How does an antibody grip a surface that is partly greasy, partly bare backbone and partly charged? That is the problem posed by the KH type-2 domain of small ribosomal subunit protein uS3 from Synechococcus sp. The site offers a strand edge, a hydrophobic patch between that strand and the neighbouring helices, and a rim of glutamates and arginines. Every structure and outcome here is a computed prediction, and none has been measured.

Target sequence: IRKFIHKKYGSAGISDVLIARKADQLEVELKTARPGVLVGRQGSGIEELRSGIQKTIGDSSRQVRINVVEVE

Starting antibody Fv: VH: QVQLVQSGAEVKKPGSSVKVSCKASGGTLRSDRIHWVRQAPGQGLEWMGGITPFYDDTDYNQRFKGRVTITADESTSTAYMELSSLRSEDTAVYYCARYRLSLTGLRLDEYWGQGTLVTVSS VL: DIVMTQTPLSLSVTPGQPASISCRSSQSLLEENAAIDLHWYLQKPGQSPQLLIYFLSYRASGVPDRFSGSGSGTDFTLKISRVEAEDVGVYYCMQSLQRPRTFGQGTKLEIK

Computed backbone of the complex, before any changes:
Amino acid sequence: IRKFIHKKYGSAGISDVLIARKADQLEVELKTARPGVLVGRQGSGIEELRSGIQKTIGDSSRQVRINVVEVE
Amino acid sequence: QVQLVQSGAEVKKPGSSVKVSCKASGGTLRSDRIHWVRQAPGQGLEWMGGITPFYDDTDYNQRFKGRVTITADESTSTAYMELSSLRSEDTAVYYCARYRLSLTGLRLDEYWGQGTLVTVSS
Amino acid sequence: DIVMTQTPLSLSVTPGQPASISCRSSQSLLEENAAIDLHWYLQKPGQSPQLLIYFLSYRASGVPDRFSGSGSGTDFTLKISRVEAEDVGVYYCMQSLQRPRTFGQGTKLEIK
């Protein structure tokens, strides 16, 4: 999962990736100083990121939630 | 649902310090960023700084030149803002605000405390 | 610091009429392939500020669709298609591209 995120957003200013597994969902937290870069123009690419994470874990039944942790 | 409850109003003398608390109910302060914003009477909003408690990551408005210290205690879900060397122009309402951005659904949740009046007078 | 300048500073509107508030930044907020870090807040009388619009044009939870935000580089607009009584208060734009985060000076909206 970390490899996929860094491959897709390698220059996006992500400094850490935290992953928490719960019974029916996967929470992914992306640490960044630049939240607007992750949102992108008009939210483009967010669904691609979510679906790519689901493919990486091989469990399409588990919900993926992606949160941003803003840092300096 | 989610509430931020701030400590009560304070009257302070010039040169003293004040520490305002901001307690989250119905959630954790872990990964949400907490911002502090003040508003002098009849004036606009001024950002003071913020903290992300999990990383103990702080930033400050340089206008305050080290007079402000922002901390958080995850165990009590409480953030603190301390302002030292108080002056009369520091008389204001001080707000905390909790910010959370979710990319799934592209949703930004932001909640504000009720504000804390700090009056600095001799 | 990025200075945010709002016009008008005060606005009196008949209920049901549209309203428009302008915000101008001293530097471009445009960044390649990034959302625009321009947000709008409403402070109703006697209340704390509340988020209204984030990243230029997204409405916060519970904000009716009569509110819309738009703009480019340095010029931004908040529009209310039909003003209602509960819209009274002071509106602020805010940029979060650079530190310190800065607010406009506010636009007071009143019902006449």

Numbering runs sequentially along each chain, not by an antibody scheme. Binder residues are marked VH or VL, and unmarked residues belong to the target. Each mutant is compared with the parent sequence, the best design so far.

## Mutant 1: VH L29S and VH R100L

VH L29 has no stable contact with the target, and VH R100, in CDR-H3, only grazes N67. What happens with serine at the first position and leucine at the second?

Result: The pair is predicted to improve binding, and both edits enter the parent sequence. VH L100 rests against N67, which VH S29 brushes. VH R30 and VH Y55 gain contacts with E29, while VH Y99 leaves E70. Leucine may fit beside the strand more easily than a long, charged arginine, though neither edit is tested alone.

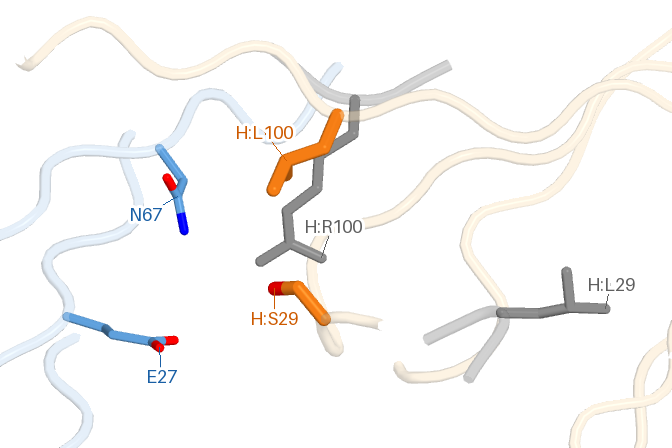
VH R100L and VH L29S near E27 and N67, with old side chains gray, new ones orange and target residues blue. Throughout, dashed lines are the polar contacts of just the one model drawn; some don't hold up in repeat predictions, and the text doesn't count them.

## Mutant 2: VH R30Q, VH T52W and VL N33W

VH R30 forms a salt bridge with E29. VH T52 lightly touches V69 and E70, as VL N33 does V37 and G40. How do a neutral glutamine and two tryptophans fare?

Result: This mutant comes out far behind in the prediction, with no reliable placement on the target. Lost charge pairing or added bulk could be responsible.

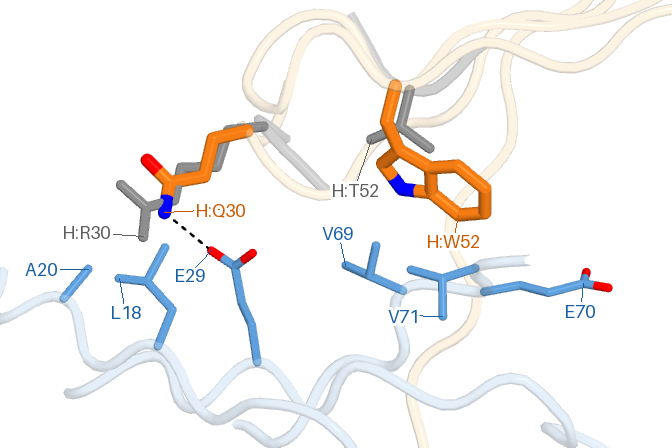
VH R30Q and VH T52W beside E29, V69 and E70.

## Mutant 3: VH R30W and VH L103Y

VH R30 pairs with E29, while VH L103 nestles among V39, I46, I66 and V68 and shares a backbone hydrogen bond with I66. What do aromatic rings do here?

Result: Predicted affinity is much lower, and the binding geometry is uncertain. Tyrosine plausibly brings too much bulk and an awkward hydroxyl into an aliphatic patch, and tryptophan cannot replace a salt bridge.

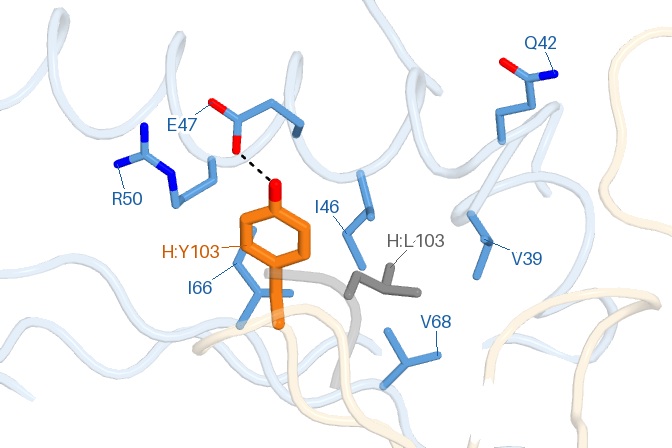
VH L103Y among V39, I46, I66 and V68.

## Mutant 4: VH S29T and VH D59N

VH S29 brushes N67, and VH D59 lies against E72. What follows from adding a methyl group to one and neutralizing the other?

Result: Predicted binding is essentially unchanged, so the parent sequence stays. VH T29 grazes E27, and VH N59 still meets E72, suggesting that this contact depends little on charge.

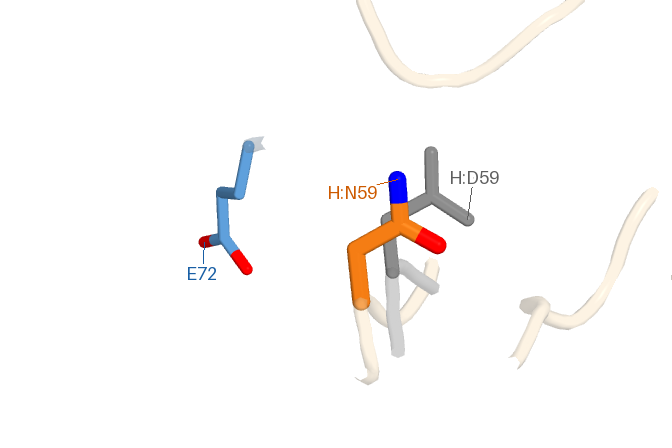
VH D59N next to E72.

## Mutant 5: VL N33E and VL A34K

In CDR-L1, VL N33 skims V37 and G40, and VL A34 sits against V37. How does this helical face respond to two new charges?

Result: The edits are predicted to impair binding. VL K34 contacts G36 and V37, while VL E33 makes only glancing contacts. The salt bridge from VL E31 to R34 disappears, as does the hydrogen bond from VH Y55 to E29. The added charges may disturb the loop's existing pairing.

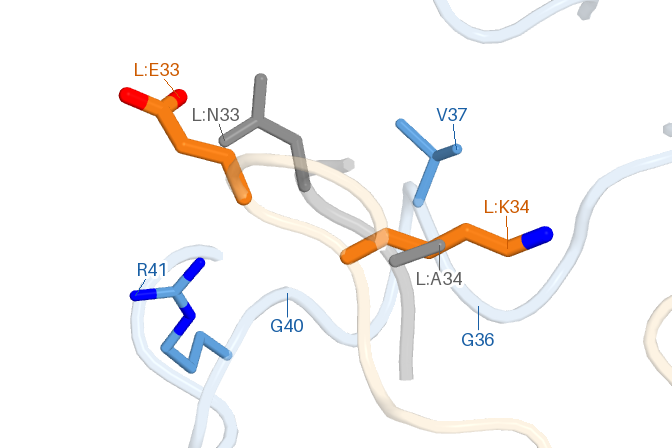
VL N33E and VL A34K facing G36, V37, G40 and R41.

## Mutant 6: VH S29F and VH D57M

VH S29 scarcely reaches N67, and VH D57, in CDR-H2, leans on V71. What if both become hydrophobic?

Result: The mutant is far inferior by the score. No trustworthy arrangement of the complex emerges, so contacts cannot tell us which edit is responsible.

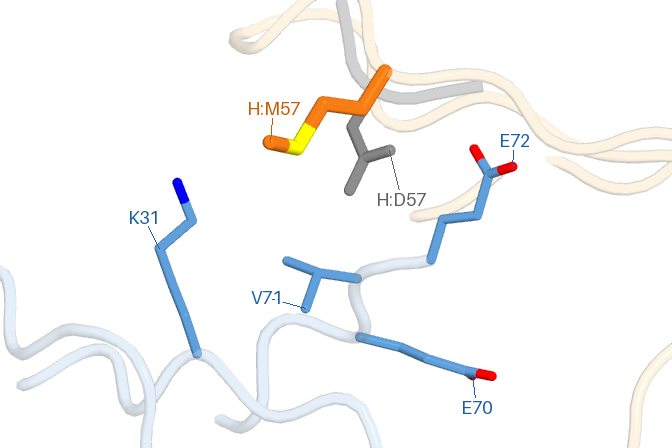
VH D57M laid onto the parent sequence's pose, near K31, V71 and E72.

## Mutant 7: VH S29F, VH D57N and VL L56D

Again we start with VH S29 near N67 and VH D57 on V71, adding VL L56, which has no lasting target contact. What do phenylalanine, asparagine and aspartate bring?

Result: Together they are predicted to destabilize the complex greatly. VH N57 keeps V71 and bonds to the E72 backbone, while neither other new residue holds a contact. VH R30 loses its salt bridge with E29. VH S29F, shared with the previous mutant, may displace this neighbour, but it is never tested alone.

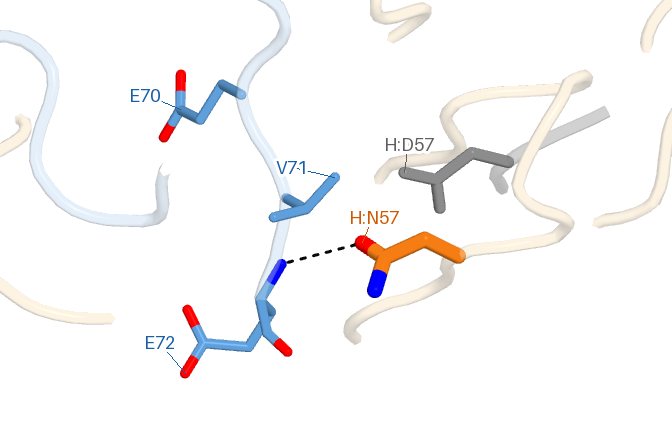
VH D57N alongside E70, V71 and E72.

## Mutant 8: VH L103F and VL R99Y

VH L103 occupies the hydrophobic patch, and VL R99 forms a salt bridge with E70 in the parent sequence. How does the complex take a ring at each position?

Result: Predicted affinity is far lower, and no dependable pose is found. Crowding in the patch and the loss of a positive charge are both plausible causes.

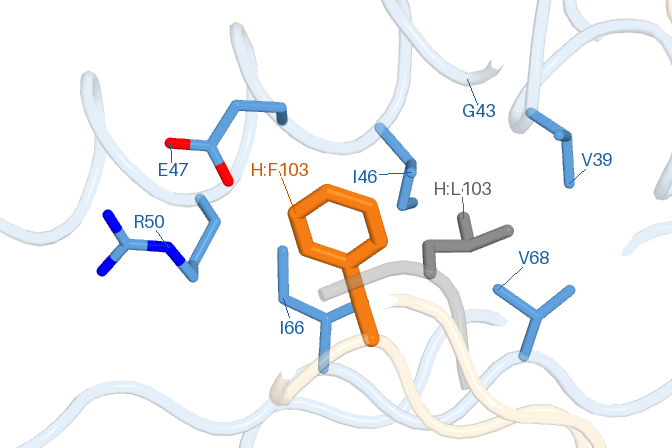
VH L103F amid V39, I46, I66 and V68.

## Mutant 9: VH L101F and VL R101Y

VH L101 meets V68 through both side-chain packing and a backbone hydrogen bond. VL R101 pairs with E70. What should we expect from phenylalanine and tyrosine?

Result: The pair is predicted to impair binding severely, leaving the antibody's position unresolved. A ring might disturb the backbone pairing, and tyrosine cannot balance the charge of E70.

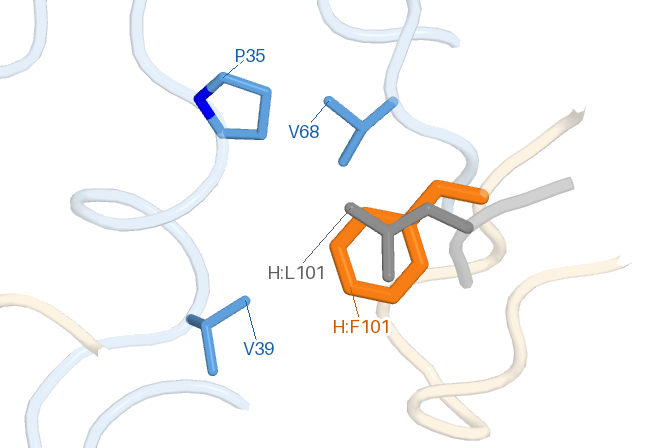
VH L101F near P35, V39 and V68.

## Mutant 10: VH Y55W and VH T104Y

VH Y55 touches L18 and V69 and hydrogen-bonds to E29. VH T104 fits against R50, R65 and I66. What does enlarging both do?

Result: The mutant comes out well behind in the prediction. VH W55 spreads over D16, L18, K31 and V69 but lacks the E29 bond, and VH Y104 retains only R50. The broader surface apparently fails to repay those losses.

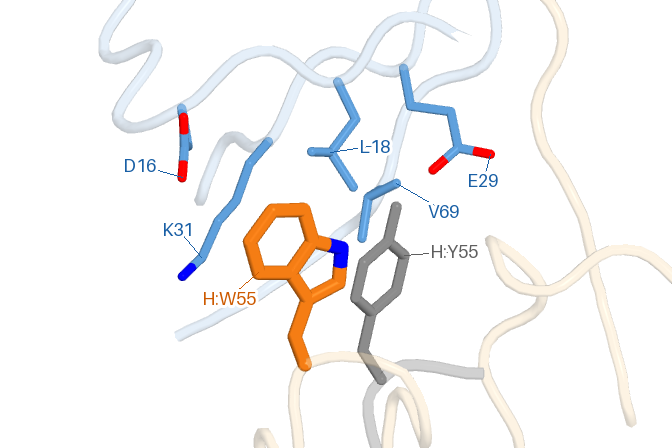
VH Y55W with D16, L18, E29, K31 and V69.

## Mutant 11: VH L101E and VL L97Y

VH L101 lies along V68, whereas VL L97, in CDR-L3, has no consistent target contact. How do glutamate and tyrosine compare with these leucines?

Result: They are predicted to destabilize the complex strongly, and no credible pose remains. Burying a carboxylate beside valine is the likelier cost, since the charge would have to shed its water.

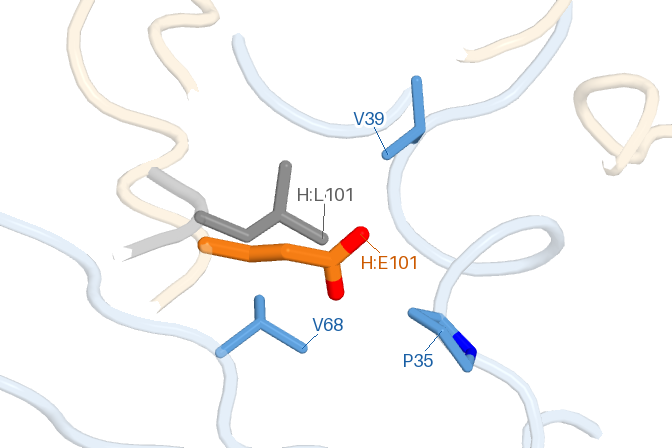
VH L101E close to P35, V39 and V68.

## Mutant 12: VH D57K and VL R99I

VH D57 contacts V71, and VL R99 pairs with E70. What happens when VH gains a positive charge and VL gives one up?

Result: Predicted affinity is lower. VH K57 makes a salt bridge with E72, but VL I99 holds no target contact, and VH R33 loses its bond to the E70 backbone. The new pairing seems insufficient to offset the losses at E70.

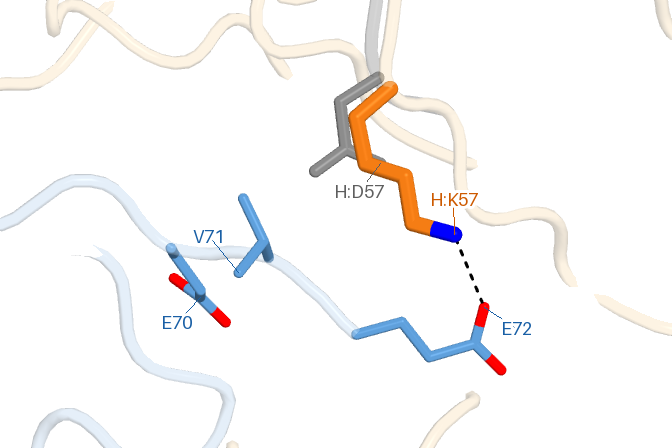
VH D57K beside E70, V71 and E72.

## Mutant 13: VH S31G and VH L103F

VH S31 hydrogen-bonds to E29, and VH L103 spans the hydrophobic patch. What comes of removing one side chain and enlarging the other?

Result: This mutant is inferior by the score. VH G31 loses the hydrogen bond. VH F103 keeps its backbone bond to I66 but packs only against I46, suggesting that a flat ring matches the patch less well than branched leucine.

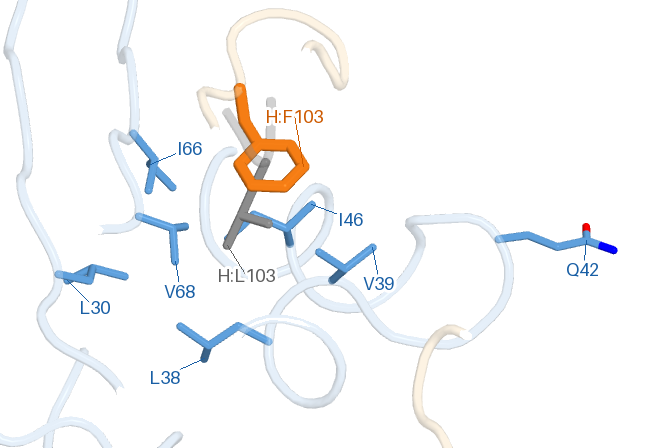
VH L103F with V39, I46, I66 and V68 around it.

## Mutant 14: VH S102T and VL L97Y

VH S102 hydrogen-bonds to the I66 backbone, and VL L97 makes no regular contact. How does the tyrosine edit behave with threonine as its partner?

Result: The mutant comes out ahead in the prediction and becomes the parent sequence. VH T102 bonds to N67, VL Y97 lies against R34, and VL D37 gains a salt bridge with R34. Either edit could supply the gain. Since tyrosine is accommodated here, VH L101E looks more responsible for the outcome of mutant 11.

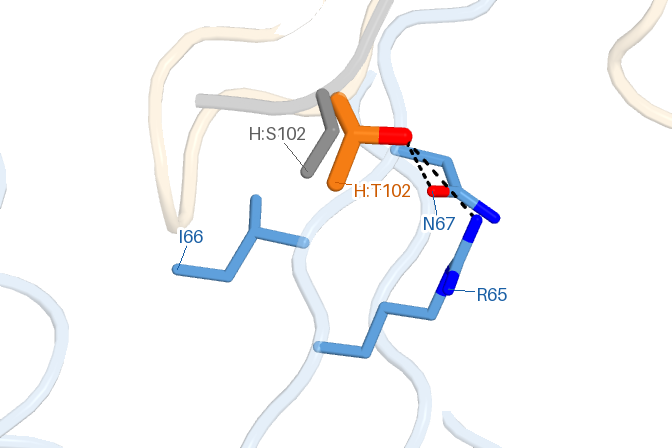
VH S102T along R65, I66 and N67.

## Mutant 15: VH T52V, VH D57N and VH G105P

In the parent sequence, VH T52 bonds to the E70 backbone, VH D57 touches V71 and bonds to the E72 backbone, and VH G105 has no settled contact. What is the effect of removing a hydroxyl, a charge and some flexibility?

Result: The edits are predicted to stabilize the complex, and all three are carried forward. VH V52 packs against V69, VH N57 preserves the aspartate's contacts, and VH P105 grazes R50. VH S31 replaces VH T102 in bonding to N67. Asparagine may ease repulsion near the glutamates, and proline may stiffen CDR-H3. Yet VH D57N also appears in mutant 7, so it guarantees no gain.

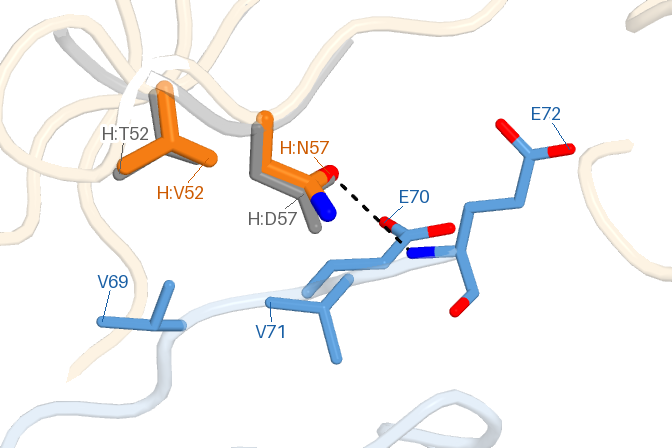
VH T52V and VH D57N along V69, E70, V71 and E72.

## Mutant 16: VL E32Y and VL A35L

VL E32 just reaches R41. VL A35 sits against G36 and V39, with a backbone hydrogen bond to G36. How do larger, uncharged residues fare against this helix?

Result: Predicted affinity is much lower. VL Y32 finds no stable partner. VL L35 keeps the backbone bond but shifts its packing to V39 and G40, while VH L106 loses I46 and VL Y58 loses its bond to Q42. Leucine may act as a wedge where alanine allows close approach.

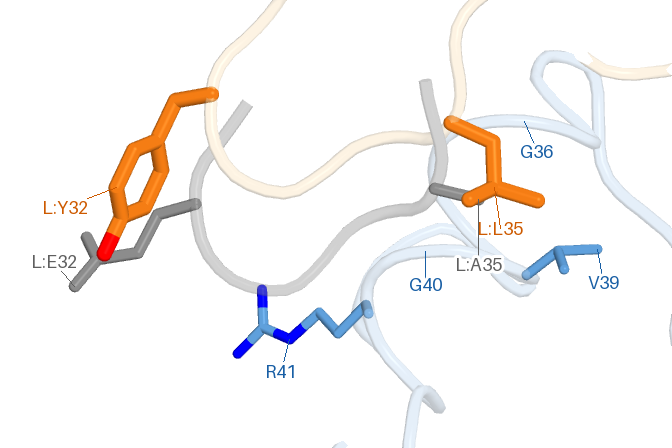
VL E32Y and VL A35L opposite G36, V39, G40 and R41.

## Mutant 17: VH V52T, VH N57D and VL R101Y

VH V52 touches V69, VH N57 meets V71 and E72, and VL R101 pairs with E70. What if the VH positions revert while the arginine becomes tyrosine?

Result: The combination is predicted to impair binding greatly. The reverted residues keep their contacts, and VH T52 regains its bond to the E70 backbone. VL Y101 offers E70 a hydrogen bond in place of the salt bridge, and VH S31 and VH L100 lose N67. Both mutants containing VL R101Y fall far behind, which implicates the lost charge without isolating it.

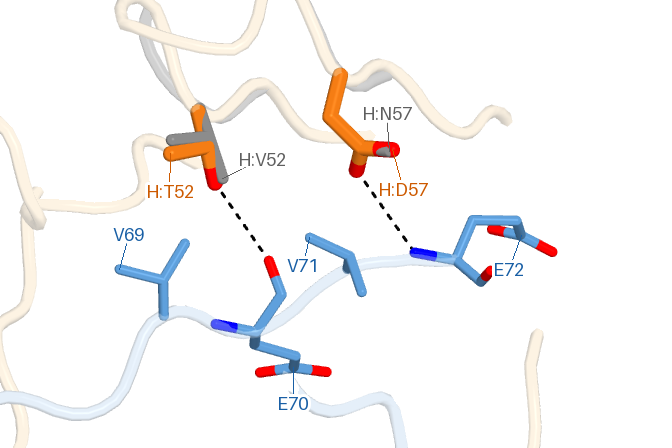
VH V52T and VH N57D near V69, E70, V71 and E72.

## What the predictions favor

The best design is mutant 15, far ahead of the start in the prediction, although its modelled interface is only moderately certain. It carries VH L29S, VH T52V, VH D57N, VH R100L, VH S102T, VH G105P and VL L97Y.

Final sequence: VH: QVQLVQSGAEVKKPGSSVKVSCKASGGTSRSDRIHWVRQAPGQGLEWMGGIVPFYDNTDYNQRFKGRVTITADESTSTAYMELSSLRSEDTAVYYCARYLLTLTPLRLDEYWGQGTLVTVSS VL: DIVMTQTPLSLSVTPGQPASISCRSSQSLLEENAAIDLHWYLQKPGQSPQLLIYFLSYRASGVPDRFSGSGSGTDFTLKISRVEAEDVGVYYCMQSYQRPRTFGQGTKLEIK

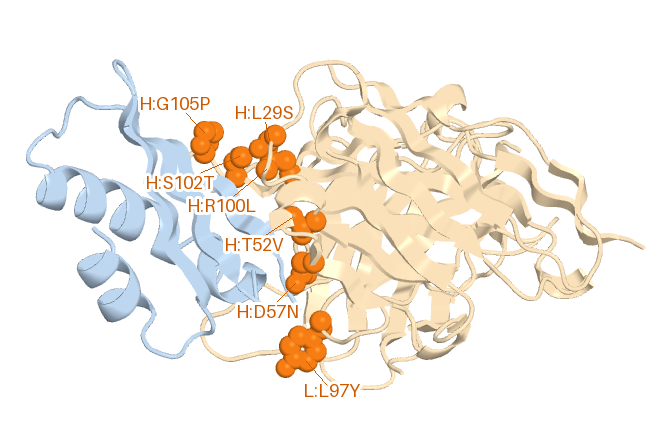
The whole final complex, with the target pale blue, the binder pale orange and side chains that differ from the start as orange spheres.

At the centre, the predictions favor a CDR-H3 whose backbone pairs with I66 and V68, with aliphatic side chains at VH 101, VH 103 and VH 106 covering the hydrophobic patch. Leucine at VH 100 and a compact threonine at VH 104 complete that fit, and small residues at VL 34 and VL 35 suit the helix around G36.

At the rim, they favor arginines at VL 99 and VL 101 facing E70 and E72, and an acid at VL 31 facing R34. E29 is met by arginine at VH 30 and hydroxyls at VH 31 and VH 55. Modest, neutral side chains at VH 52 and VH 57 suit V69 and V71.

Because the edits come in groups, these preferences remain inferences. The predictions argue against rings or charge in place of the central leucines, extra bulk against the helix, and giving up the arginines that meet the target's glutamates.